# Tuning a nanobody against a bacterial glutaredoxin

The target is a bacterial glutaredoxin, a small protein that carries out thiol-disulfide exchange. The site of interest covers its Cys-Pro-Tyr-Cys motif and the neighbouring helices and loops, a surface that mixes nonpolar and charged side chains.

Target sequence: MQKVVIYTKPDCPYCADAKELFTKKGVQFEEIQVDKNPEKLQEMVKLSNRRSVPQIFINNKSIGGFEELSKLATSGELDTLLKTE

The binder is a 119-residue nanobody (VHH), which starts as: EVQLVESGGGLVQPGGSLRLSCAASGFTLSLYAMSWVRQAPGKGLEWIGRIGVFGFKHYNPSLQSLVTISRDNSKNTLYLQMNSLRAEDTATYYCARDDELSDGEMDYWGQGTTVTVSS

Predicted starting complex, target first:
Amino acid sequence: MQKVVIYTKPDCPYCADAKELFTKKGVQFEEIQVDKNPEKLQEMVKLSNRRSVPQIFINNKSIGGFEELSKLATSGELDTLLKTE
Amino acid sequence: EVQLVESGGGLVQPGGSLRLSCAASGFTLSLYAMSWVRQAPGKGLEWIGRIGVFGFKHYNPSLQSLVTISRDNSKNTLYLQMNSLRAEDTATYYCARDDELSDGEMDYWGQGTTVTVSS
């Protein structure tokens, strides 16, 4: 199983969509909420160079935010990434 | 210029059905999460539901059995189907675009369309 990590905030519709996408694909993920954890927010920014949520990582590799995830899902590349390391 | 224009409101009898439309211009509707919200006279805003970019739909649990959100990407239009309407559903209905950068706040709203449920 590929490791998926999603940085999120509460009441974030695009975060909810990202999580539901992985749930529908049967993929487990770790959620890191950054709204009350400045350390995790800083971590996200350093790893992604962005302050916006969601930020998605697969096997410790930054996929990007929702726009990037959406493109990978639409192209079919997301399924490939989830099957390989 | 981003614009959202609701239409389809009017007078409907209790138990009736109505489909509201929200025409979007200035942006591609299918690239954003979109919400419907209503405001009954003298009351606060009540969130109805949302359709996300991937087409996942989330509804206010108290309204889930009465409403359906859909969209037609070729017409850049969002829809709200309402069934089994009651007097308590009398409200102004708004569509709104959920803003990714404002952490789930809505950045653009339509002017609203008014639905009156009355015998």

Numbering runs sequentially along each chain and follows no antibody scheme. All structures and outcomes here are computed, and none has been confirmed by experiment. Each variant is built on and compared with the best design so far, called the parent. The first parent is the starting design, which cannot be placed on the target with any confidence.

## 1. F54L

With F54L in place, the binder appears to match the parent in predicted binding. The mutation trades an aromatic ring in CDR2 for a smaller aliphatic side chain. Neither design has a dependable pose, so there are no contacts to compare, and the parent stays.

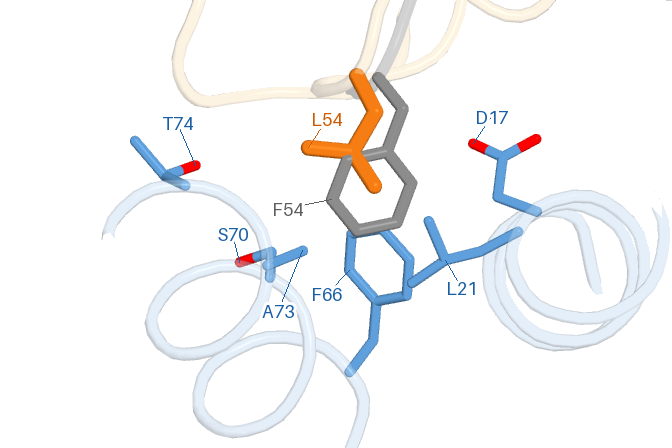
F54L with target Asp17, Leu21, Phe66 and Ser70; close-ups show the old side chain in gray, the new one in orange and target residues in blue. Only one of the repeated predictions is pictured each time, with dashes for its possible hydrogen bonds; the discussion ignores those that don't recur across predictions.

## 2. R50I

The calculations indicate that R50I disfavors complex formation. A long, positive CDR2 side chain becomes a branched hydrophobe. With the pose uncertain both before and after, the loss has no clear structural explanation. The binder keeps Arg50.

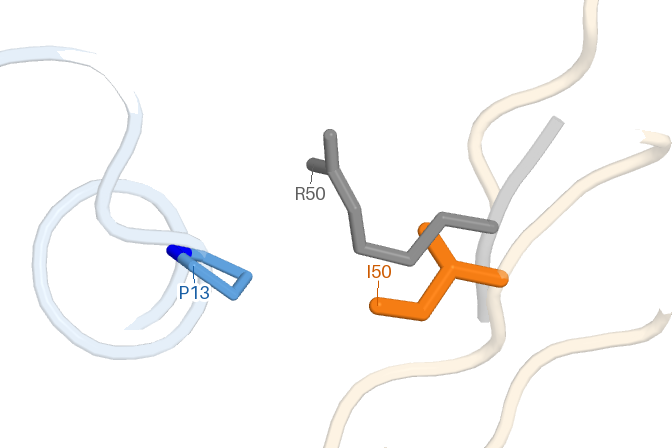
R50I shown with target Pro13.

## 3. F56L

The F56L variant is predicted to bind the target worse. Leucine keeps this CDR2 position hydrophobic, so the ring's size or shape may matter, but neither model is reliable enough to say why. Phe56 stays.

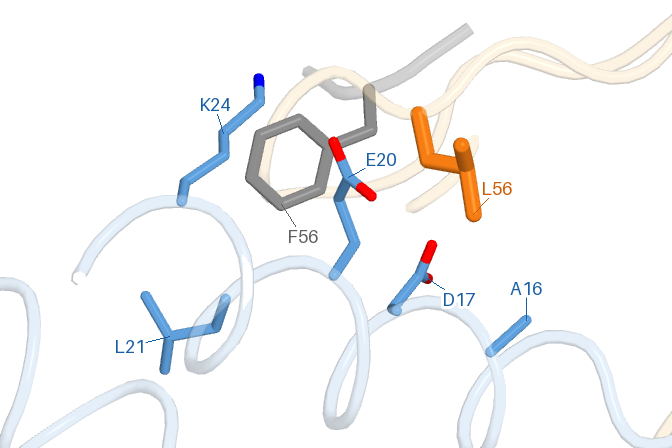
F56L with target Ala16, Asp17, Glu20, Leu21 and Lys24.

## 4. F56E, D98I, E100A, G104F

The variant carrying F56E, D98I, E100A and G104F shows poorer predicted binding. CDR2 gains an acid, while CDR3 loses two and takes on a bulky ring in place of glycine. The pose remains unsettled and no single mutation can be blamed. All four are dropped.

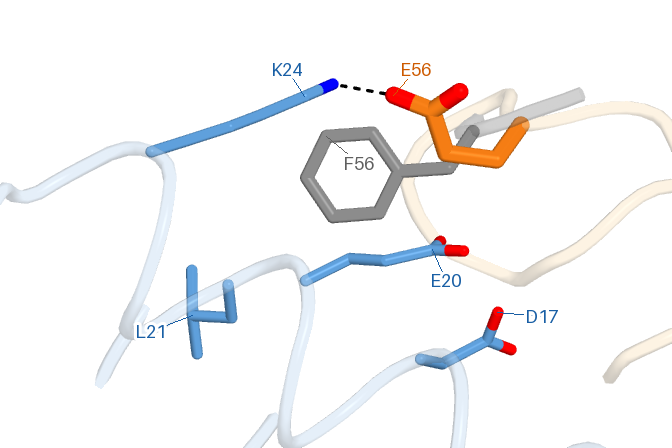
F56E with target Asp17, Glu20, Leu21 and Lys24.

## 5. A33I

With A33I, the design is expected to rank far above the parent as a binder. It now adopts a well-defined pose, in which CDR1's Ile33 rests against target Pro13, Tyr14 and Asp17 and makes a backbone hydrogen bond to Tyr14.

Proline and tyrosine rings offer nonpolar surface, and isoleucine plausibly covers it in a way that alanine's lone methyl cannot. This variant becomes the parent.

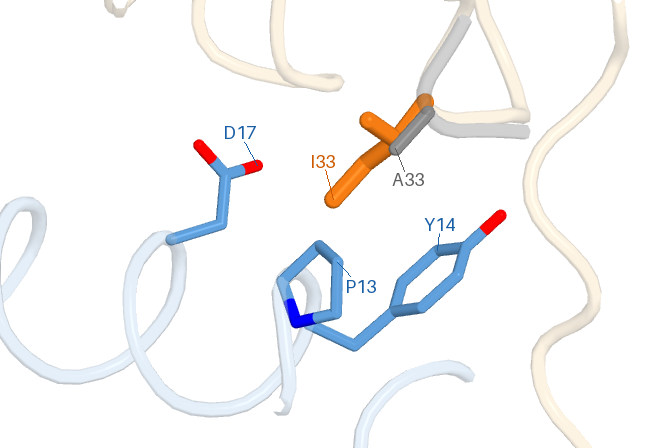
A33I with target Pro13, Tyr14 and Asp17.

## 6. Y32V, I33L, F54L, D99I

Next up are Y32V, I33L, F54L and D99I. Predicted call: greatly reduces binding. Binder positions 32 and 99 only graze target Tyr14, before and after. Leu33 keeps target Pro13 and Tyr14 but loses Asp17, and Leu54 keeps target Leu21, Phe66 and Ser70 but loses Asp17 and Ala73.

The backbone hydrogen bonds from binder positions 53 and 54 to Asp17 also go, while binder Phe56 moves against that residue. These shifts do not identify which mutation is costly, and the parent stands.

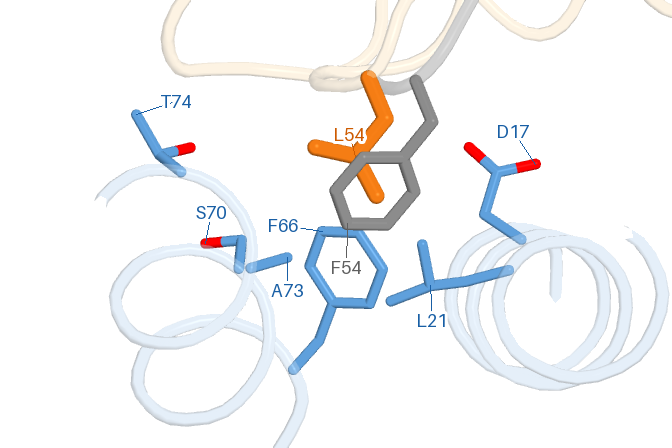
F54L, one of the four mutations, with target Asp17, Leu21, Phe66 and Ser70.

## 7. V53M

With V53M in place, the binder is predicted to underperform the parent by a wide margin. The binder's Val53, in CDR2, sits against target Phe66 and makes a backbone hydrogen bond to Asp17. With methionine there is no longer a reliable pose, perhaps because the longer chain does not fit that space. Valine stays.

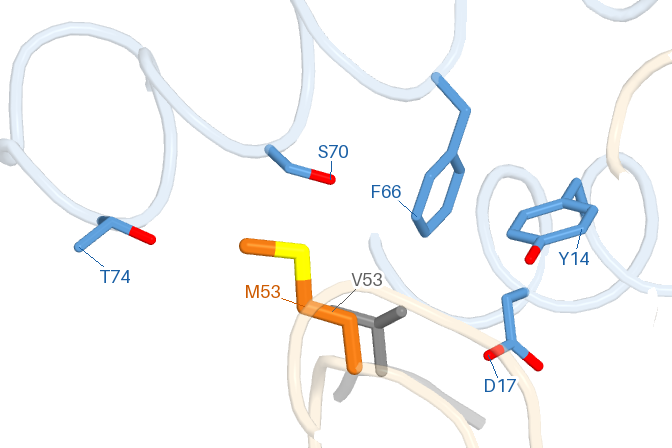
V53M with target Tyr14, Asp17, Phe66, Ser70 and Thr74.

## 8. F54L

The calculations indicate that F54L, made on the Ile33 parent, favors complex formation. Leu54 holds on to target Leu21, Phe66 and Ser70 while giving up Ala73 and Asp17. Binder Ile33 and Val53 also let go of Asp17. In exchange, binder Phe56 meets target Asp17, binder Asp98 meets target Tyr14, and binder Glu100 reaches target Pro54 and escapes the like charge of target Glu67.

The smaller side chain may let the binder settle more comfortably. The same mutation is neutral in variant 1, so its benefit seems to depend on Ile33, and the loss in variant 6 probably involves the other mutations there. This is the new parent.

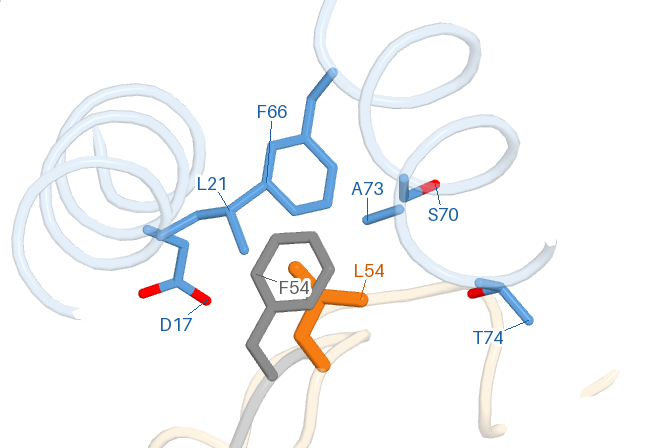
F54L with target Asp17, Leu21, Phe66, Ser70, Ala73 and Thr74.

## 9. Y32W

The Y32W variant is predicted to bind the target far worse. Either ring at this CDR1 position only brushes target Tyr14. The losses turn up in CDR3, where Asp98 stops packing against target Tyr14 and Glu100 against target Pro54 and Phe66. The larger indole may be displacing the neighbouring loop. Tyr32 is retained.

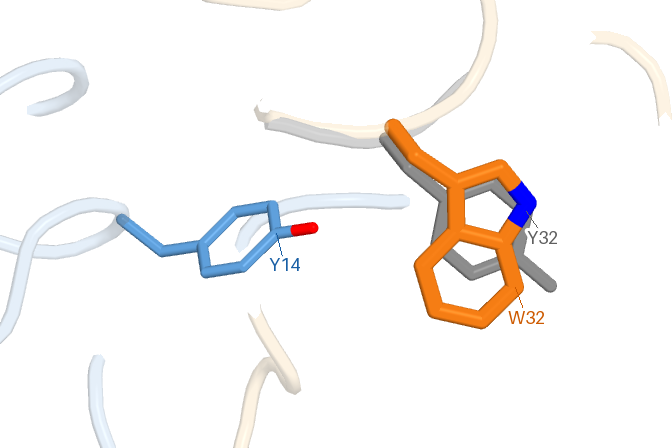
Y32W shown with target Tyr14.

## 10. L31N, K57L, D98L, S102T

The variant combining L31N, K57L, D98L and S102T shows better predicted binding. Binder Asn31, Leu57 and Thr102 make no lasting contact with the target. In CDR3, Leu98 keeps the backbone hydrogen bond to target Tyr14 but shifts its packing from Tyr14 to Pro13. Binder Asp103 now lies against target Lys9 and Val53 and hydrogen bonds to that valine's backbone, while Glu100 loses target Pro54.

Leucine should suit a proline ring better than aspartate does, although D98L is not tested alone and cannot be given the credit. All four mutations carry forward into the new parent.

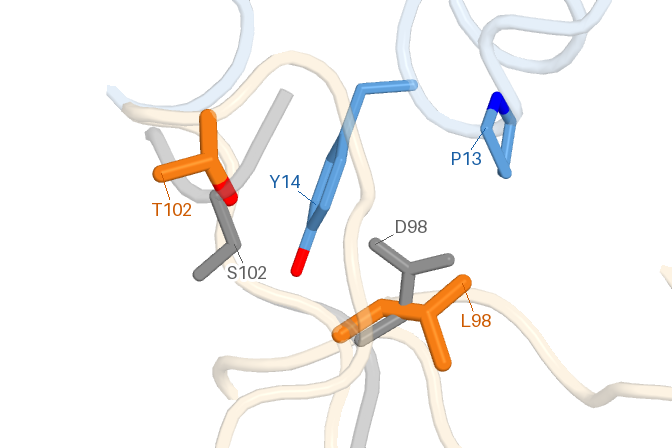
D98L and S102T with target Pro13 and Tyr14.

## 11. Y32F, I33R, V53I, F56Y

With Y32F, I33R, V53I and F56Y, the design is expected to rank far below the parent as a binder. In the parent, Ile33 covers target Pro13 and Tyr14, Val53 meets target Phe66, and Phe56 lies along target Asp17, Glu20, Leu21 and Lys24. The variant has no trustworthy pose. Placing arginine against nonpolar rings is a plausible cause, but the three milder changes may contribute. None is kept.

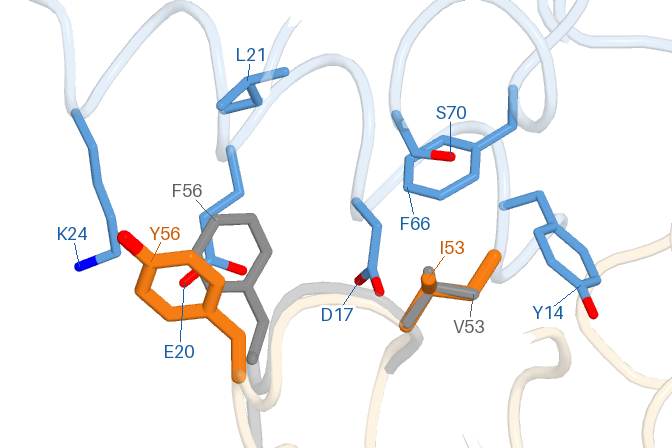
F56Y and V53I laid onto the parent's pose, with target Tyr14, Asp17, Glu20, Leu21, Lys24 and Phe66.

## 12. R50T, L98V, D99E, D103N

Now take R50T, L98V, D99E and D103N. Predicted call: reduces binding. Thr50 loses the contact that arginine makes with target Pro13. Asn103 keeps the hydrogen bond to the target's Val53 backbone, but packs against Ser52 instead of Lys9 and Val53 and forfeits the parent's salt bridge to Lys9. Val98 touches target Pro13 and Tyr14, and Glu99 remains peripheral.

Binder His58 gains a hydrogen bond to target Asp17 and Glu100 regains target Pro54. The lost charge pair and Pro13 contact may outweigh those gains. The parent stays.

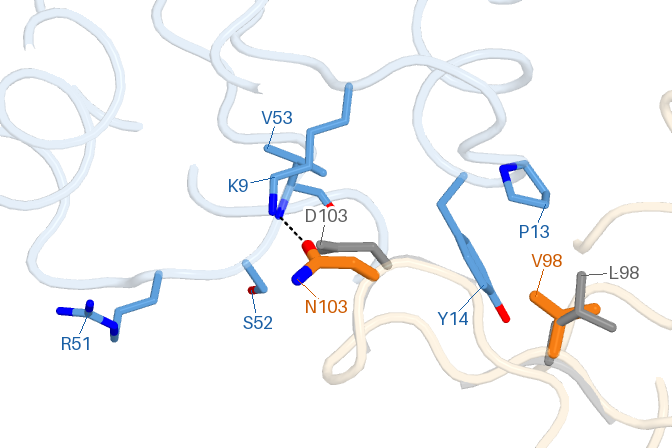
D103N and L98V with target Lys9, Pro13, Tyr14, Ser52 and Val53.

## 13. Y32H, H58F, L98W, D103Y

With Y32H, H58F, L98W and D103Y in place, the modelled binder falls far short of the parent. Phe58, in CDR2, cannot make histidine's hydrogen bond to target Glu20. Trp98 still meets target Pro13 but loses the backbone hydrogen bond to Tyr14, and Glu100 comes away from target Phe66. His32 remains at the edge of the interface.

Tyr103 touches target Lys9, Cys12, Ser52 and Val53 and hydrogen bonds to Lys9, yet lacks both the salt bridge and the bond to Val53's backbone. Added bulk seems a poor trade for these polar interactions, and the set is discarded.

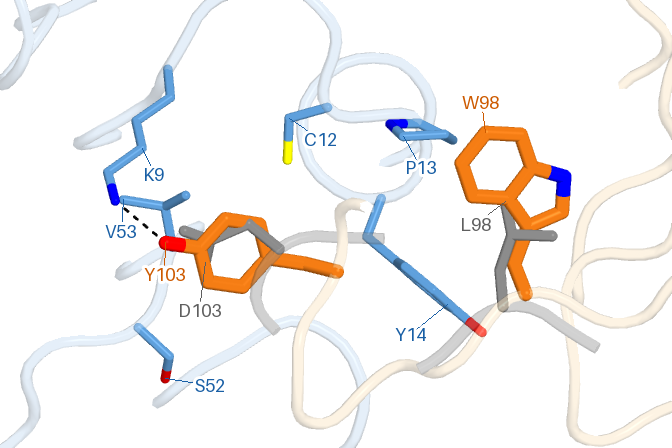
D103Y and L98W with target Lys9, Cys12, Pro13, Tyr14, Ser52 and Val53.

## 14. E100Y

The calculations indicate that E100Y strongly disfavors complex formation. CDR3's Glu100 lies against target Tyr14 and Phe66 and hydrogen bonds to the backbone of Phe66 and Glu67. Tyrosine touches Tyr14 and Glu67 but makes neither bond.

Target Phe66 and Glu67 begin a helix, where exposed backbone NH groups welcome a carboxylate. Losing that pairing probably explains the drop, and Glu100 stays.

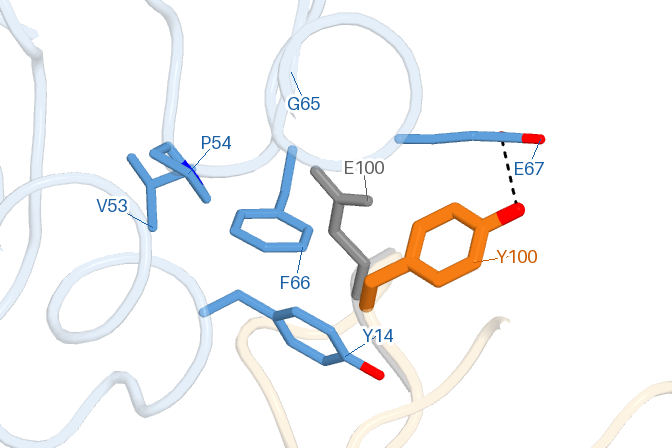
E100Y with target Tyr14, Gly65, Phe66 and Glu67.

## 15. I33E

The I33E variant is predicted to bind the target much worse. Once glutamate replaces the isoleucine covering target Pro13 and Tyr14, the binder cannot be placed reliably. A carboxylate is costly to bury against those rings, and nearby target Asp17 may repel it too. The parent keeps Ile33.

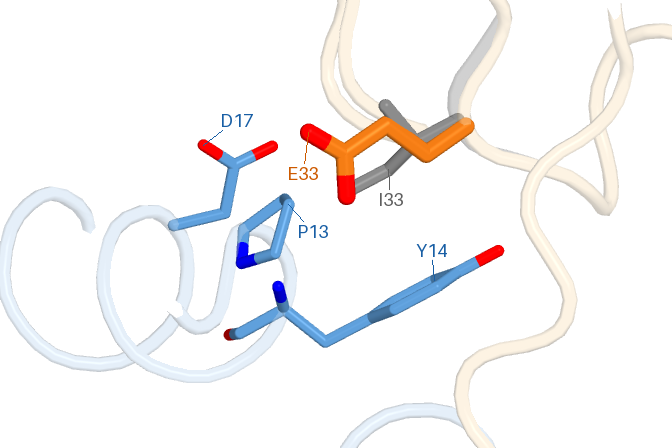
I33E laid onto the parent's pose, with target Pro13, Tyr14 and Asp17.

## 16. I33T, F56T, E100L, L101I

The variant with I33T, F56T, E100L and L101I shows much poorer predicted binding, and no convincing pose emerges. It shrinks the hydrophobes at binder positions 33 and 56 and removes the carboxylate that bonds to the backbone of target Phe66 and Glu67. The parent's Leu101 only skims target Ser52. With all three CDRs altered, the blame cannot be apportioned, and nothing carries forward.

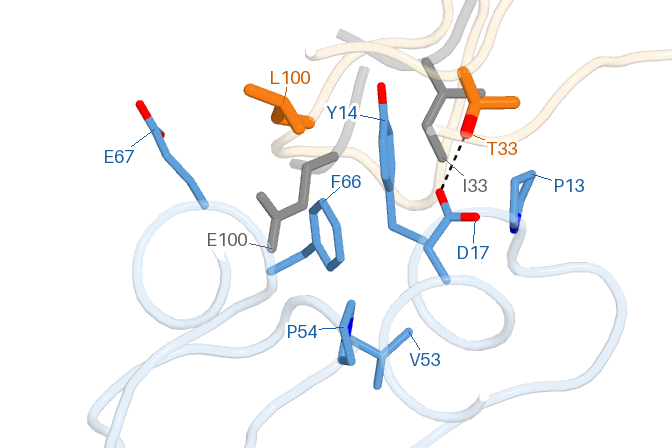
E100L and I33T with target Pro13, Tyr14, Asp17, Phe66 and Glu67.

## 17. F56T

With F56T alone, the design is expected to rank below the parent as a binder. Phe56 spans target Asp17, Glu20, Leu21 and Lys24 along one helix face, whereas threonine reaches only Glu20, with a hydrogen bond. Binder Leu54 leaves target Phe66 and Ser70 for Glu20, and His58 loses its bond to Glu20, though binder Ile33 and Val53 regain Asp17.

The ring probably suits this charged helix because it can lie across Leu21 and the nonpolar stems of the charged residues. Phe56 stays.

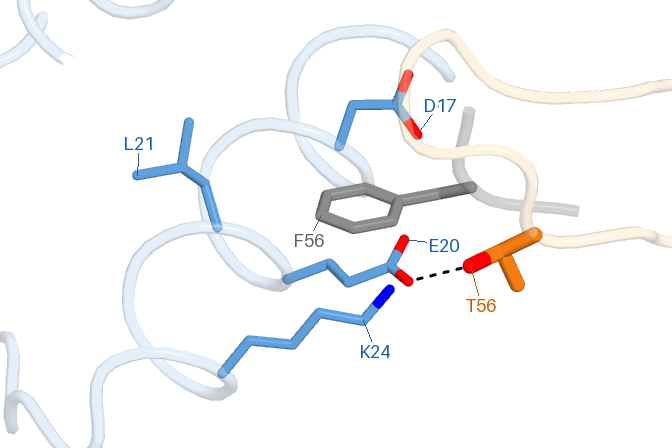
F56T with target Asp17, Glu20, Leu21 and Lys24.

## 18. R50S, D99Y, L101T, G104L

Here the mutations are R50S, D99Y, L101T and G104L. Predicted call: sharply reduces binding. In the parent, Arg50 rests on target Pro13, while Asp99, Leu101 and Gly104 make only glancing contacts. The variant's pose is uncertain. Losing arginine could matter, as could reshaping CDR3 by replacing a flexible glycine, but these effects cannot be separated. The parent is unchanged.

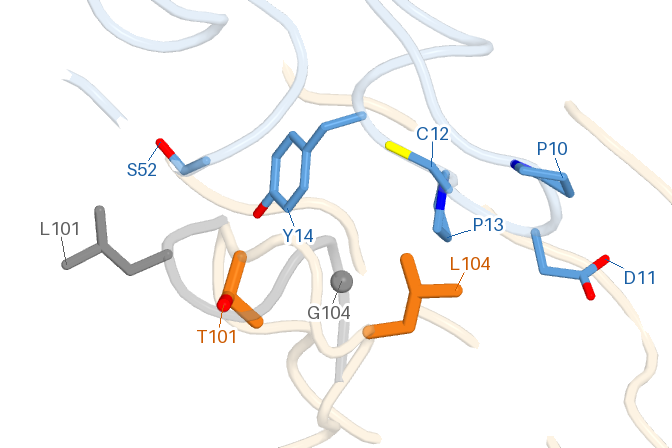
G104L and L101T with target Asp11, Cys12, Pro13, Tyr14 and Ser52.

## 19. D99F

With D99F in place, the binder is predicted to underperform the parent severely. Position 99 hardly reaches target Tyr14 with either side chain, so the effect looks indirect. Binder Glu100 loses its packing against target Phe66 and approaches the like charge of Glu67, while Asp103 loses both its packing and its hydrogen bond with target Val53. Asp99 may help hold CDR3 in shape, and it is kept.

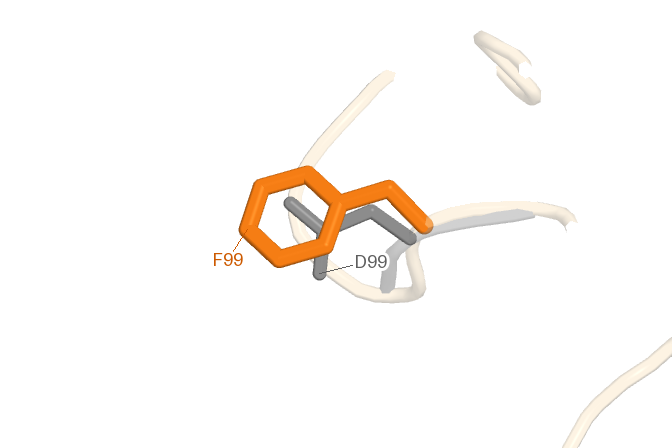
D99F, with no target residue close enough to be drawn.

## What this target wants from a binder

The best design overall is variant 10, which carries L31N, A33I, F54L, K57L, D98L and S102T. It has a confidently modelled interface and is predicted to bind far better than the starting design.

Final sequence: EVQLVESGGGLVQPGGSLRLSCAASGFTLSNYIMSWVRQAPGKGLEWIGRIGVLGFLHYNPSLQSLVTISRDNSKNTLYLQMNSLRAEDTATYYCARLDELTDGEMDYWGQGTTVTVSS

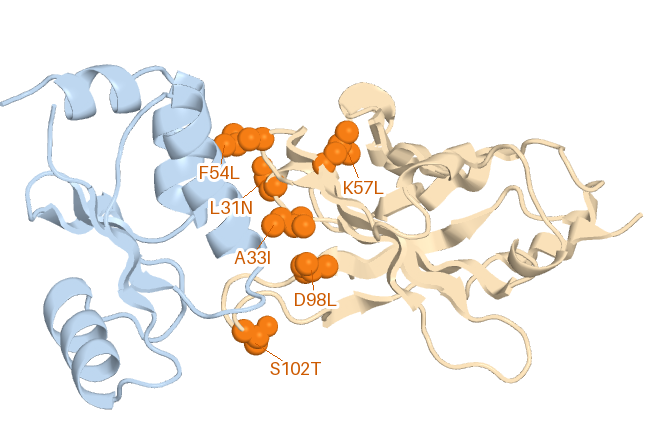
The whole final complex, with the target in pale blue, the binder in pale orange and side chains that differ from the start as orange spheres.

The predictions favor medium-sized aliphatic side chains over target Pro13 and Tyr14. Binder Ile33 has the clearest support, and it is joined on Pro13 by Leu98 and Arg50. In CDR2, they favor a compact Val53 against target Phe66, Leu54 among target Leu21, Phe66 and Ser70, and the ring of Phe56 along the helix from Asp17 to Lys24, with His58 hydrogen bonding to target Glu20.

In CDR3, they favor two well-placed acids: Glu100 at the backbone of target Phe66 and Glu67, and Asp103 at target Lys9 and the backbone of target Val53. The case for binder His58, Leu98 and Asp103 is less direct, since those positions change only alongside others.

The predictions argue against charge at binder position 33, a longer chain at 53, a smaller side chain at 56, and trading either of those acids for an aromatic ring. They also disfavor extra bulk at 32 and 99, which scarcely meet the target but appear to keep CDR3 positioned to make its contacts.